The target was a pyridoxamine 5'-phosphate oxidase N-terminal domain-containing protein from the Parcubacteria group.

Target sequence: MNNKSKEEALDFLMSQKGGVISTVSNNQPHSAYVFYDADEDFSVYFGTVIESNKHSNIQENNKVAFVVQTVNPPKTIQIRGEAFEVKDTEVLKNALANYVDIAKDQIKNSAPVTKIDAHGNLILYKIKPNWIKWSDFSGSGEGLVGTILLGDSR

Starting nanobody, numbered sequentially along the chain: EVQLVESGGGLVQPGGSLRLSCAASGFKVSNYAMAWFRQAPGKEREGVSGINTQGGNTYYADSVKGRFTISSDNAKNTVYLQMNSLRPEDTAVYYCARSRGKFLGTISESNFKYWGKGTLVTVSS

All structures and binding outcomes here came from computational prediction, and none was measured experimentally.

## Variant 1: Leu104Met

Engineered into the starting nanobody, the CDR3 mutation Leu104Met was predicted to tighten binding. Leucine had only grazed the target's Asn98, while methionine brushed Asn94 and Ala97 on the same helix. The binder's Asn52 also gained a hydrogen bond to target Asp101. A flexible, unbranched side chain may have settled more easily against the helix, though such light contacts explained little. This variant became the template, the design on which subsequent mutations were made.

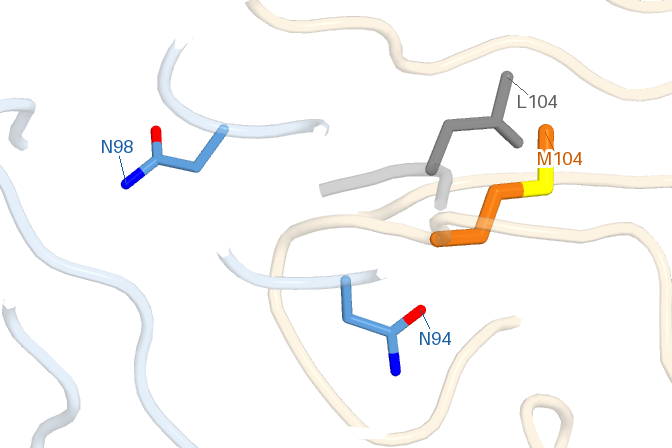
Leu104Met near target Asn94 and Asn98, with the old side chain in gray, the new one in orange and target residues in blue. In every panel, a dashed line is a polar contact in that particular model; the text counts only contacts that most of the models share.

## Variant 2: Arg100Asn

Arg100Asn, in CDR3, appeared to impair binding in the model. Arginine had lain at the edge of contact with target Asp39, and asparagine only skimmed Asp39 and Glu40. The binder's Lys102 gained a main-chain hydrogen bond with target Ala38, but removing a positive charge beside these acidic residues probably cost more. The template kept Arg100.

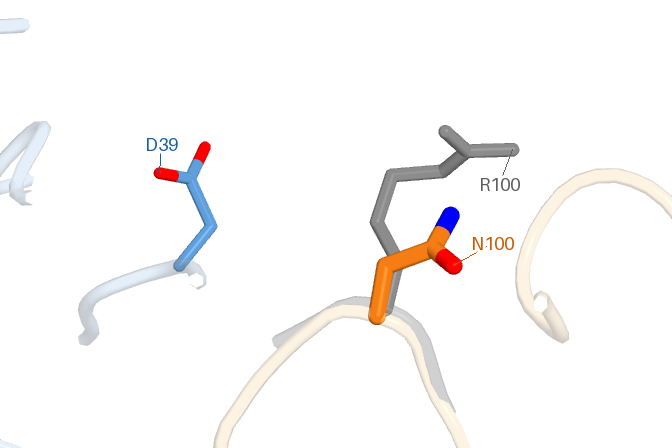
Arg100Asn beside target Asp39.

## Variant 3: Asn31Gln

Introducing Asn31Gln into CDR1 lowered predicted binding sharply. Asparagine had hydrogen-bonded to target Asp11 and packed against Met14 and Ser15. Glutamine bonded to the backbone of Asp11 and lay against Asp11 and Met14, giving up Ser15. Contacts gained elsewhere, including a salt bridge from binder Arg100 to target Asp39, did not compensate. The extra methylene likely put the amide out of register with this helix, and Asn31 stayed.

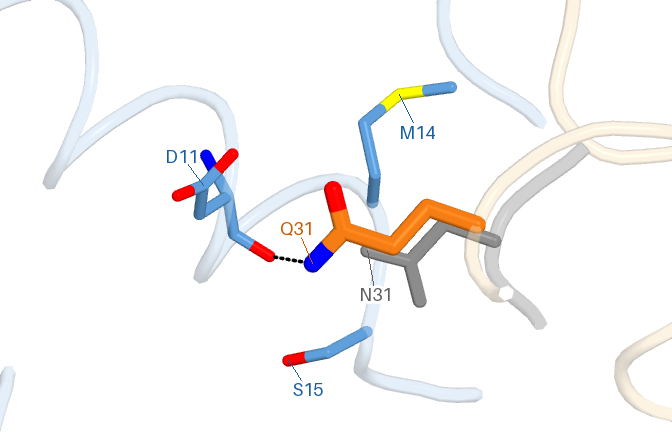
Asn31Gln with target Asp11, Met14 and Ser15.

## Variant 4: Asn111Leu

The Asn111Leu variant showed improved binding in the prediction. This CDR3 asparagine had hydrogen-bonded to target Glu90 and Asn94, whereas leucine simply packed against Asn94. Binder Thr106 gained packing on target Lys93 and a backbone hydrogen bond to Asn94, while Tyr59 replaced Asn52 and Asn57 as the binder's partner for target Asp101.

Hydrogen bonds at a surface often gain little over those made with water, so a nonpolar side chain may have seated the loop better. The template now carried Leu104Met + Asn111Leu.

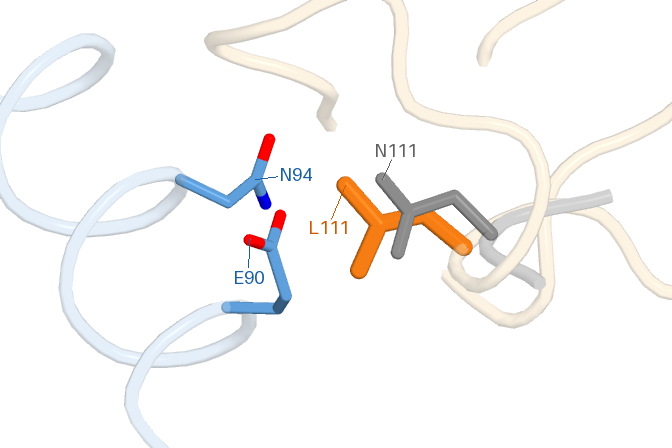
Asn111Leu with target Glu90 and Asn94.

## Variant 5: Thr106Arg

Placed in the template's CDR3, Thr106Arg was predicted to preserve binding at about the same level. Arginine retained threonine's packing on target Lys93 and its backbone hydrogen bond to Asn94, and added packing on Asn94 and a salt bridge to Glu90. The cost of desolvating and ordering a long, charged side chain may have cancelled those gains. Thr106 was retained.

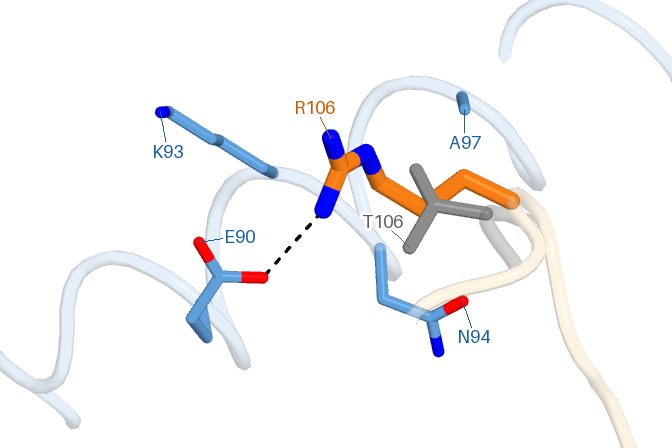
Thr106Arg with target Glu90, Lys93, Asn94 and Ala97.

## Variant 6: Tyr32Leu

Tyr32Leu, in CDR1, appeared to impair modelled binding severely. Both side chains packed on target Met14, and binder Phe103 even gained a backbone hydrogen bond to target Asp37, so the contacts did not account for the loss. Aromatic rings pair well with methionine sulfur, and leucine may have been a poor substitute for that flat face. The mutation was dropped.

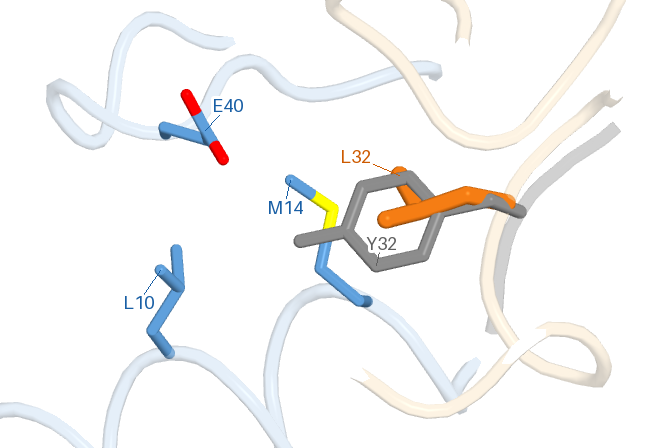
Tyr32Leu with target Leu10, Met14 and Glu40.

## Variant 7: Tyr32Arg

Introducing Tyr32Arg at the same position lowered predicted binding. Arginine also packed on target Met14, and binder Arg100 gained a salt bridge to target Asp39, but binder Lys28 lost its packing and salt bridge with target Asp11. Since leucine and arginine both reached Met14 and both fared worse, the ring itself probably mattered, perhaps also in shaping CDR1. Tyr32 remained.

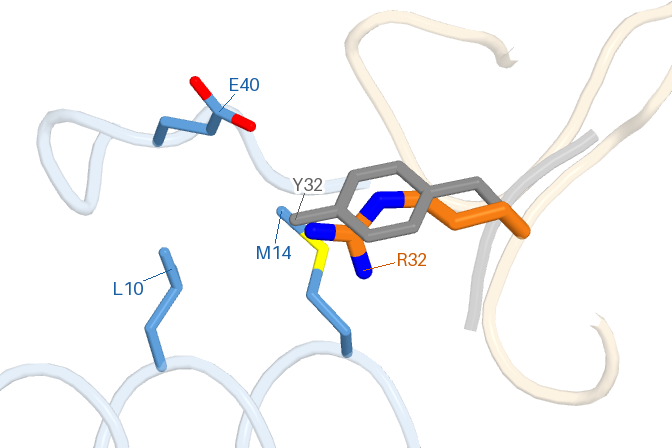
Tyr32Arg with target Leu10, Met14 and Glu40.

## Variant 8: Thr106Gly

The Thr106Gly variant showed reduced binding in the model. Threonine's packing on target Lys93 and its backbone hydrogen bond to Asn94 both disappeared, leaving glycine in only faint contact with Asn94. With arginine tolerated here, the position seemed to need a side chain that could rest on Lys93 and restrain the CDR3 backbone. The template was unchanged.

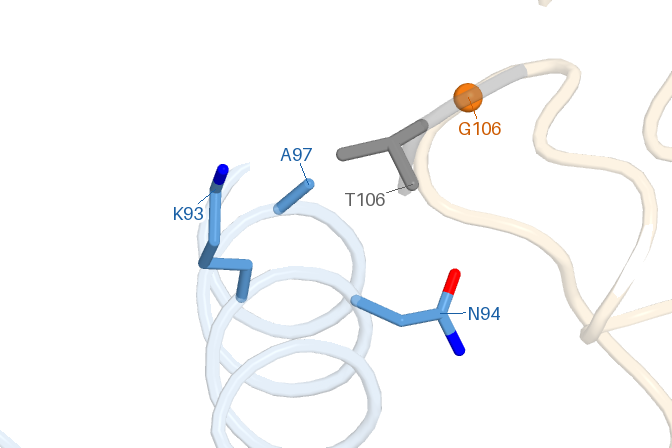
Thr106Gly with target Lys93, Asn94 and Ala97.

## Variant 9: Asn31Asp

Engineered into CDR1, Asn31Asp was predicted to loosen binding. Aspartate still packed on target Met14 but lost Ser15, and the hydrogen bond to Asp11 gave way to a close approach between negative charges, which likely repelled. Taken with the glutamine result, this suggested that the site needed both asparagine's length and its neutral, donating amide. Asn31 was kept.

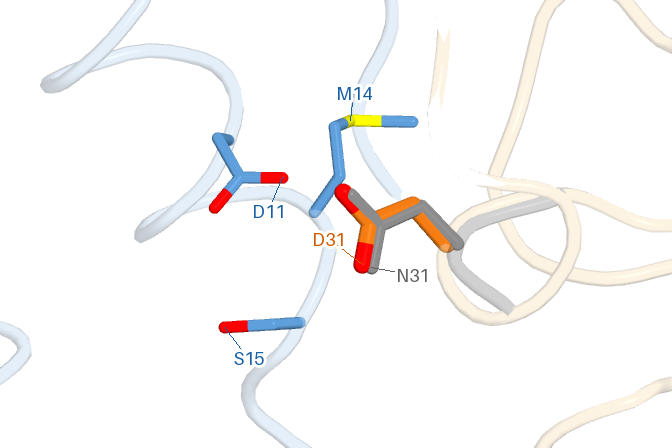
Asn31Asp with target Asp11, Met14 and Ser15.

## Variant 10: Lys102Pro

Lys102Pro, in CDR3, appeared to impair predicted binding drastically. Lysine had packed on target Met14 and Asp37, donated hydrogen bonds to the backbone of Gln16 and Tyr36, and bonded to Asp37 through its own main chain. With proline, the model could not place the nanobody confidently, so no new contacts could be read. Proline lacks both the long amine-tipped side chain and a backbone NH, and it constrains the loop; any of these could have mattered. Lys102 stayed.

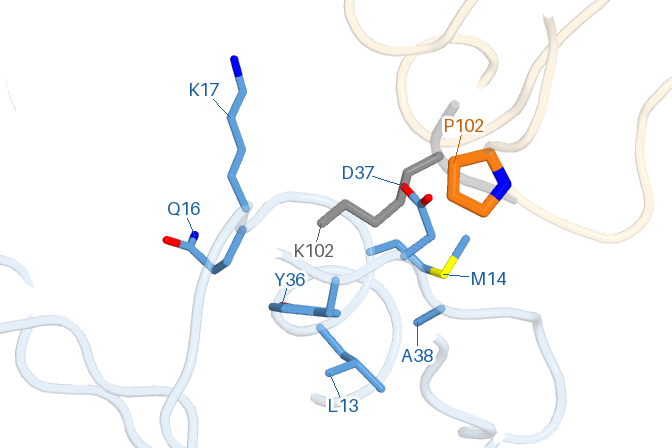
Lys102Pro with target Leu13, Met14, Gln16, Lys17, Tyr36, Asp37 and Ala38.

## Variant 11: Gly105Tyr

Introducing Gly105Tyr into CDR3 lowered the computed binding. Tyrosine kept glycine's backbone hydrogen bond to target Asn94, packed on Lys93, Asn94 and Ala97, and hydrogen-bonded to Glu90. Binder Asn57 and Phe103 gained hydrogen bonds too. However, binder Thr106 lost its hold on target Lys93 and Asn94, and Ser108 lost its bond to Glu90. The ring seemed to displace its neighbours from the helix, and the template kept glycine.

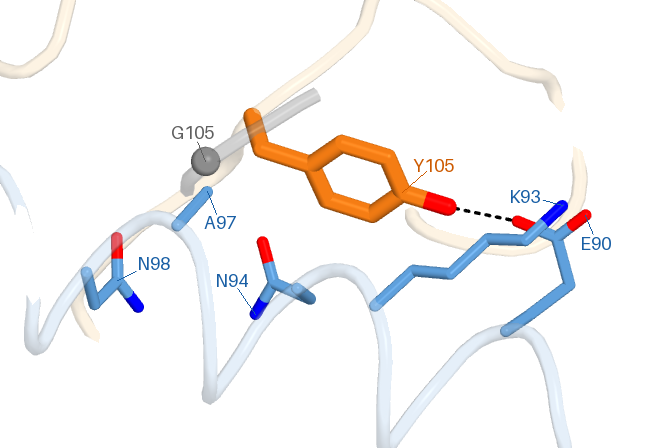
Gly105Tyr with target Glu90, Lys93, Asn94, Ala97 and Asn98.

## Variant 12: Lys28Arg

The Lys28Arg variant showed essentially unchanged binding in the prediction. Like lysine, arginine at this CDR1 position packed against target Asp11 and formed a salt bridge with it. The acid apparently accepted either cation, and the template retained Lys28.

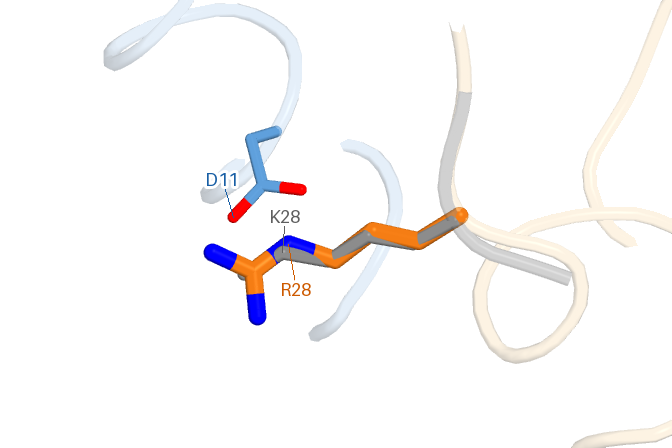
Lys28Arg beside target Asp11.

## Variant 13: Leu111Lys

Placed in CDR3, Leu111Lys was predicted to loosen binding greatly. Leucine had packed on target Asn94, but lysine hardly reached it and made no salt bridge with nearby Glu90. Binder Asn52 regained its bond to target Asp101, while Lys28 lost packing on Asp11, Thr106 lost packing on Lys93, and Ser108 lost its bond to Glu90. Leucine had now outperformed both asparagine and lysine, suggesting a preference for a nonpolar side chain, and it stayed.

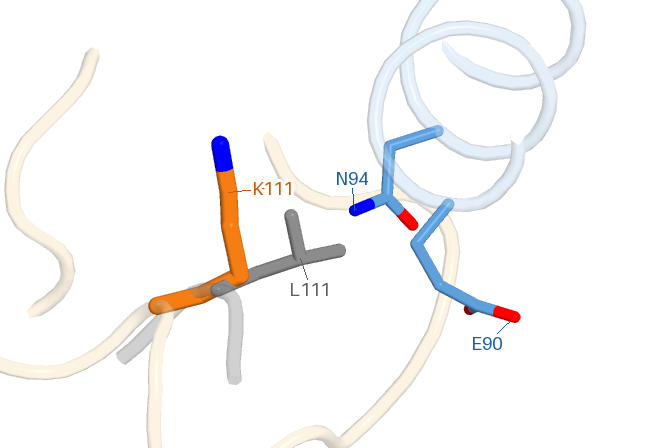
Leu111Lys with target Glu90 and Asn94.

## Variant 14: Gly101Phe

Gly101Phe, in CDR3, appeared to improve binding in the model. Glycine had only skirted target Met14, Asp37 and Ala38, whereas phenylalanine packed on the strand residues Asp37 and Tyr45 and the helical Val91. Binder Arg100 gained a hydrogen bond to Tyr45, and Phe103 gained backbone bonds to Asp37 and Asn94. In exchange, binder Lys102 lost its bond to target Tyr36, and Phe103 its packing on Asn98.

The ring probably filled a partly hydrophobic space that glycine had left empty. The template became Leu104Met + Asn111Leu + Gly101Phe.

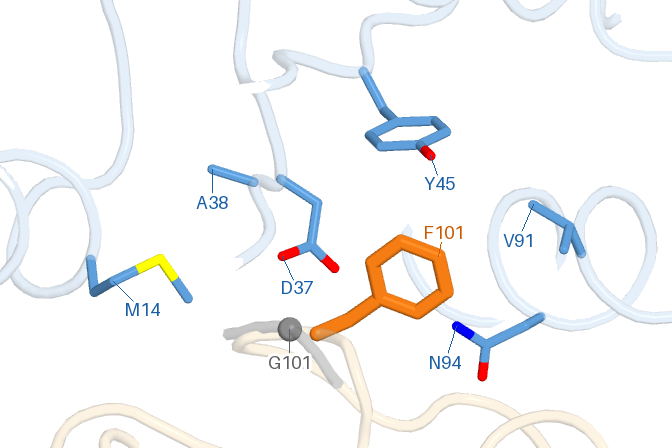
Gly101Phe with target Met14, Asp37, Ala38, Tyr45, Val91 and Asn94.

## Variant 15: Tyr32Leu

Introducing Tyr32Leu into the template carrying Phe101 again lowered predicted binding sharply. Leucine packed on target Met14 as tyrosine had, and binder Lys102 gained a main-chain hydrogen bond with target Ala38. The contacts still offered no explanation, but the same loss in a second background strengthened the case for the aromatic ring. Tyr32 was kept.

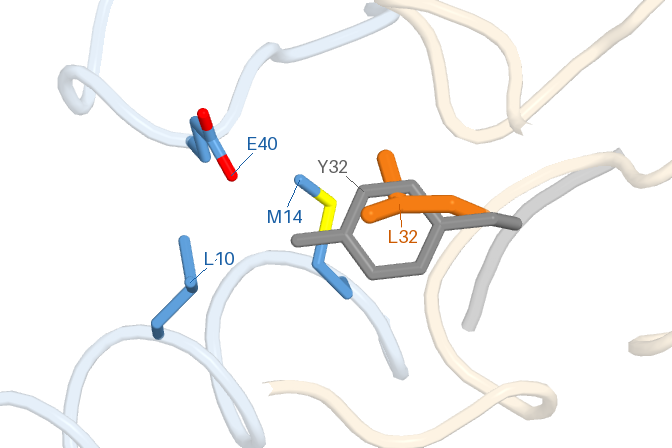
Tyr32Leu with target Leu10, Met14 and Glu40.

## Variant 16: Lys28Asn

The Lys28Asn variant showed about the same predicted binding as the template. Lysine's packing and salt bridge with target Asp11 were replaced by a hydrogen bond from asparagine. Since lysine, arginine and asparagine all served in this CDR1 position, a hydrogen-bond donor seemed sufficient, charged or not. The mutation was not carried forward.

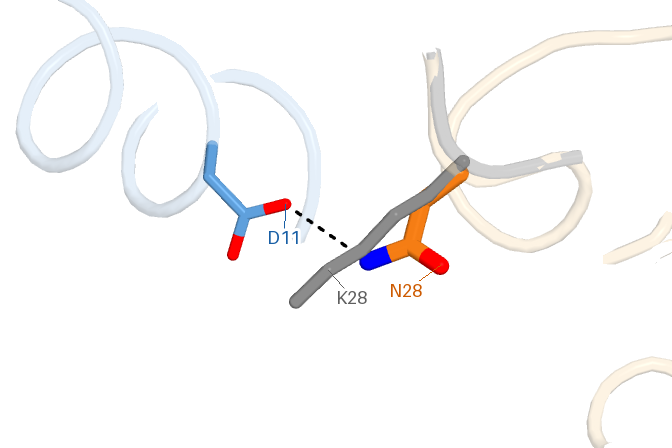
Lys28Asn beside target Asp11.

## Variant 17: Asn57Ser

Engineered into CDR2, Asn57Ser was predicted to leave binding about where it was. In this template asparagine made only glancing contact with target Asp101, and serine made no consistent contact with the target. With binder Tyr59 supplying the hydrogen bond to Asp101, there was probably little to lose. Asn57 remained.

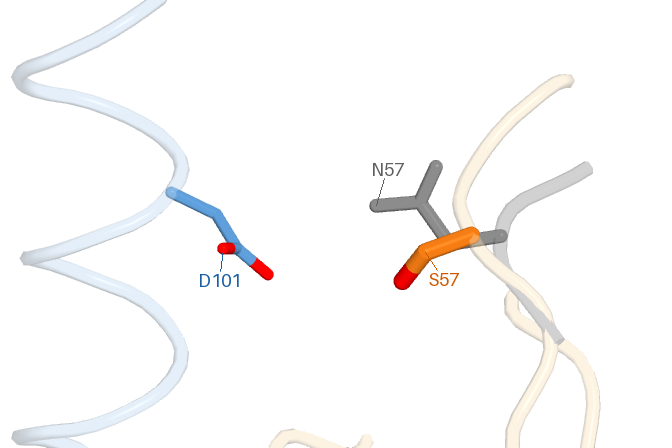
Asn57Ser near target Asp101.

## The final design

The best design was Gly101Phe + Leu104Met + Asn111Leu, with all three mutations in CDR3. It was predicted to bind far better than the starting nanobody, and its interface was modelled with confidence.

Final sequence: EVQLVESGGGLVQPGGSLRLSCAASGFKVSNYAMAWFRQAPGKEREGVSGINTQGGNTYYADSVKGRFTISSDNAKNTVYLQMNSLRPEDTAVYYCARSRFKFMGTISESLFKYWGKGTLVTVSS

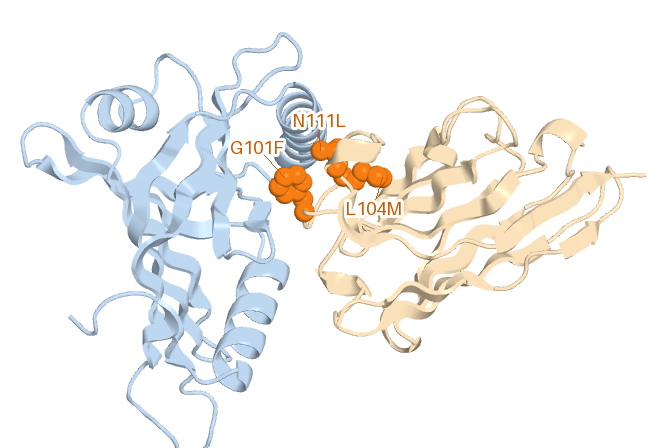
The whole final complex, with the target in pale blue, the binder in pale orange and the side chains that differ from the start as orange spheres.

## What the predictions favored

CDR3 carried most of the interface. The predictions favored an aromatic ring at binder position 101 against target Asp37, Tyr45 and Val91, and a nonpolar leucine at 111 against Glu90, Val91 and Asn94. Binder Lys102 looked like an anchor, packing on target Met14 and Asp37 and bonding to the backbone of Leu13 and Gln16 in the final model. Arginine was preferred to asparagine at 100. Along the target helix bearing Lys93 and Asn94, the binder did best with methionine at 104, glycine at 105, and threonine or arginine at 106.

In CDR1, the predictions favored Asn31 against target Asp11 and Met14, Tyr32 against Met14, and a hydrogen-bond donor at 28. Binder Arg98, Lys113 and Tyr114 engaged target Glu40, while Gln54, Tyr59 and Ser108 bonded to Met14, Asp101 and Glu90 respectively, though none of these binder positions was varied.

The models disfavored proline at binder position 102, a bulky ring at 105, glycine at 106, polar or charged side chains at 111, a longer or acidic residue at 31, and loss of the ring at 32. Although the target surface was rich in acids, adding positive charge never improved predicted binding. The gains came from nonpolar side chains that appeared to fit while keeping the loop seated on the target.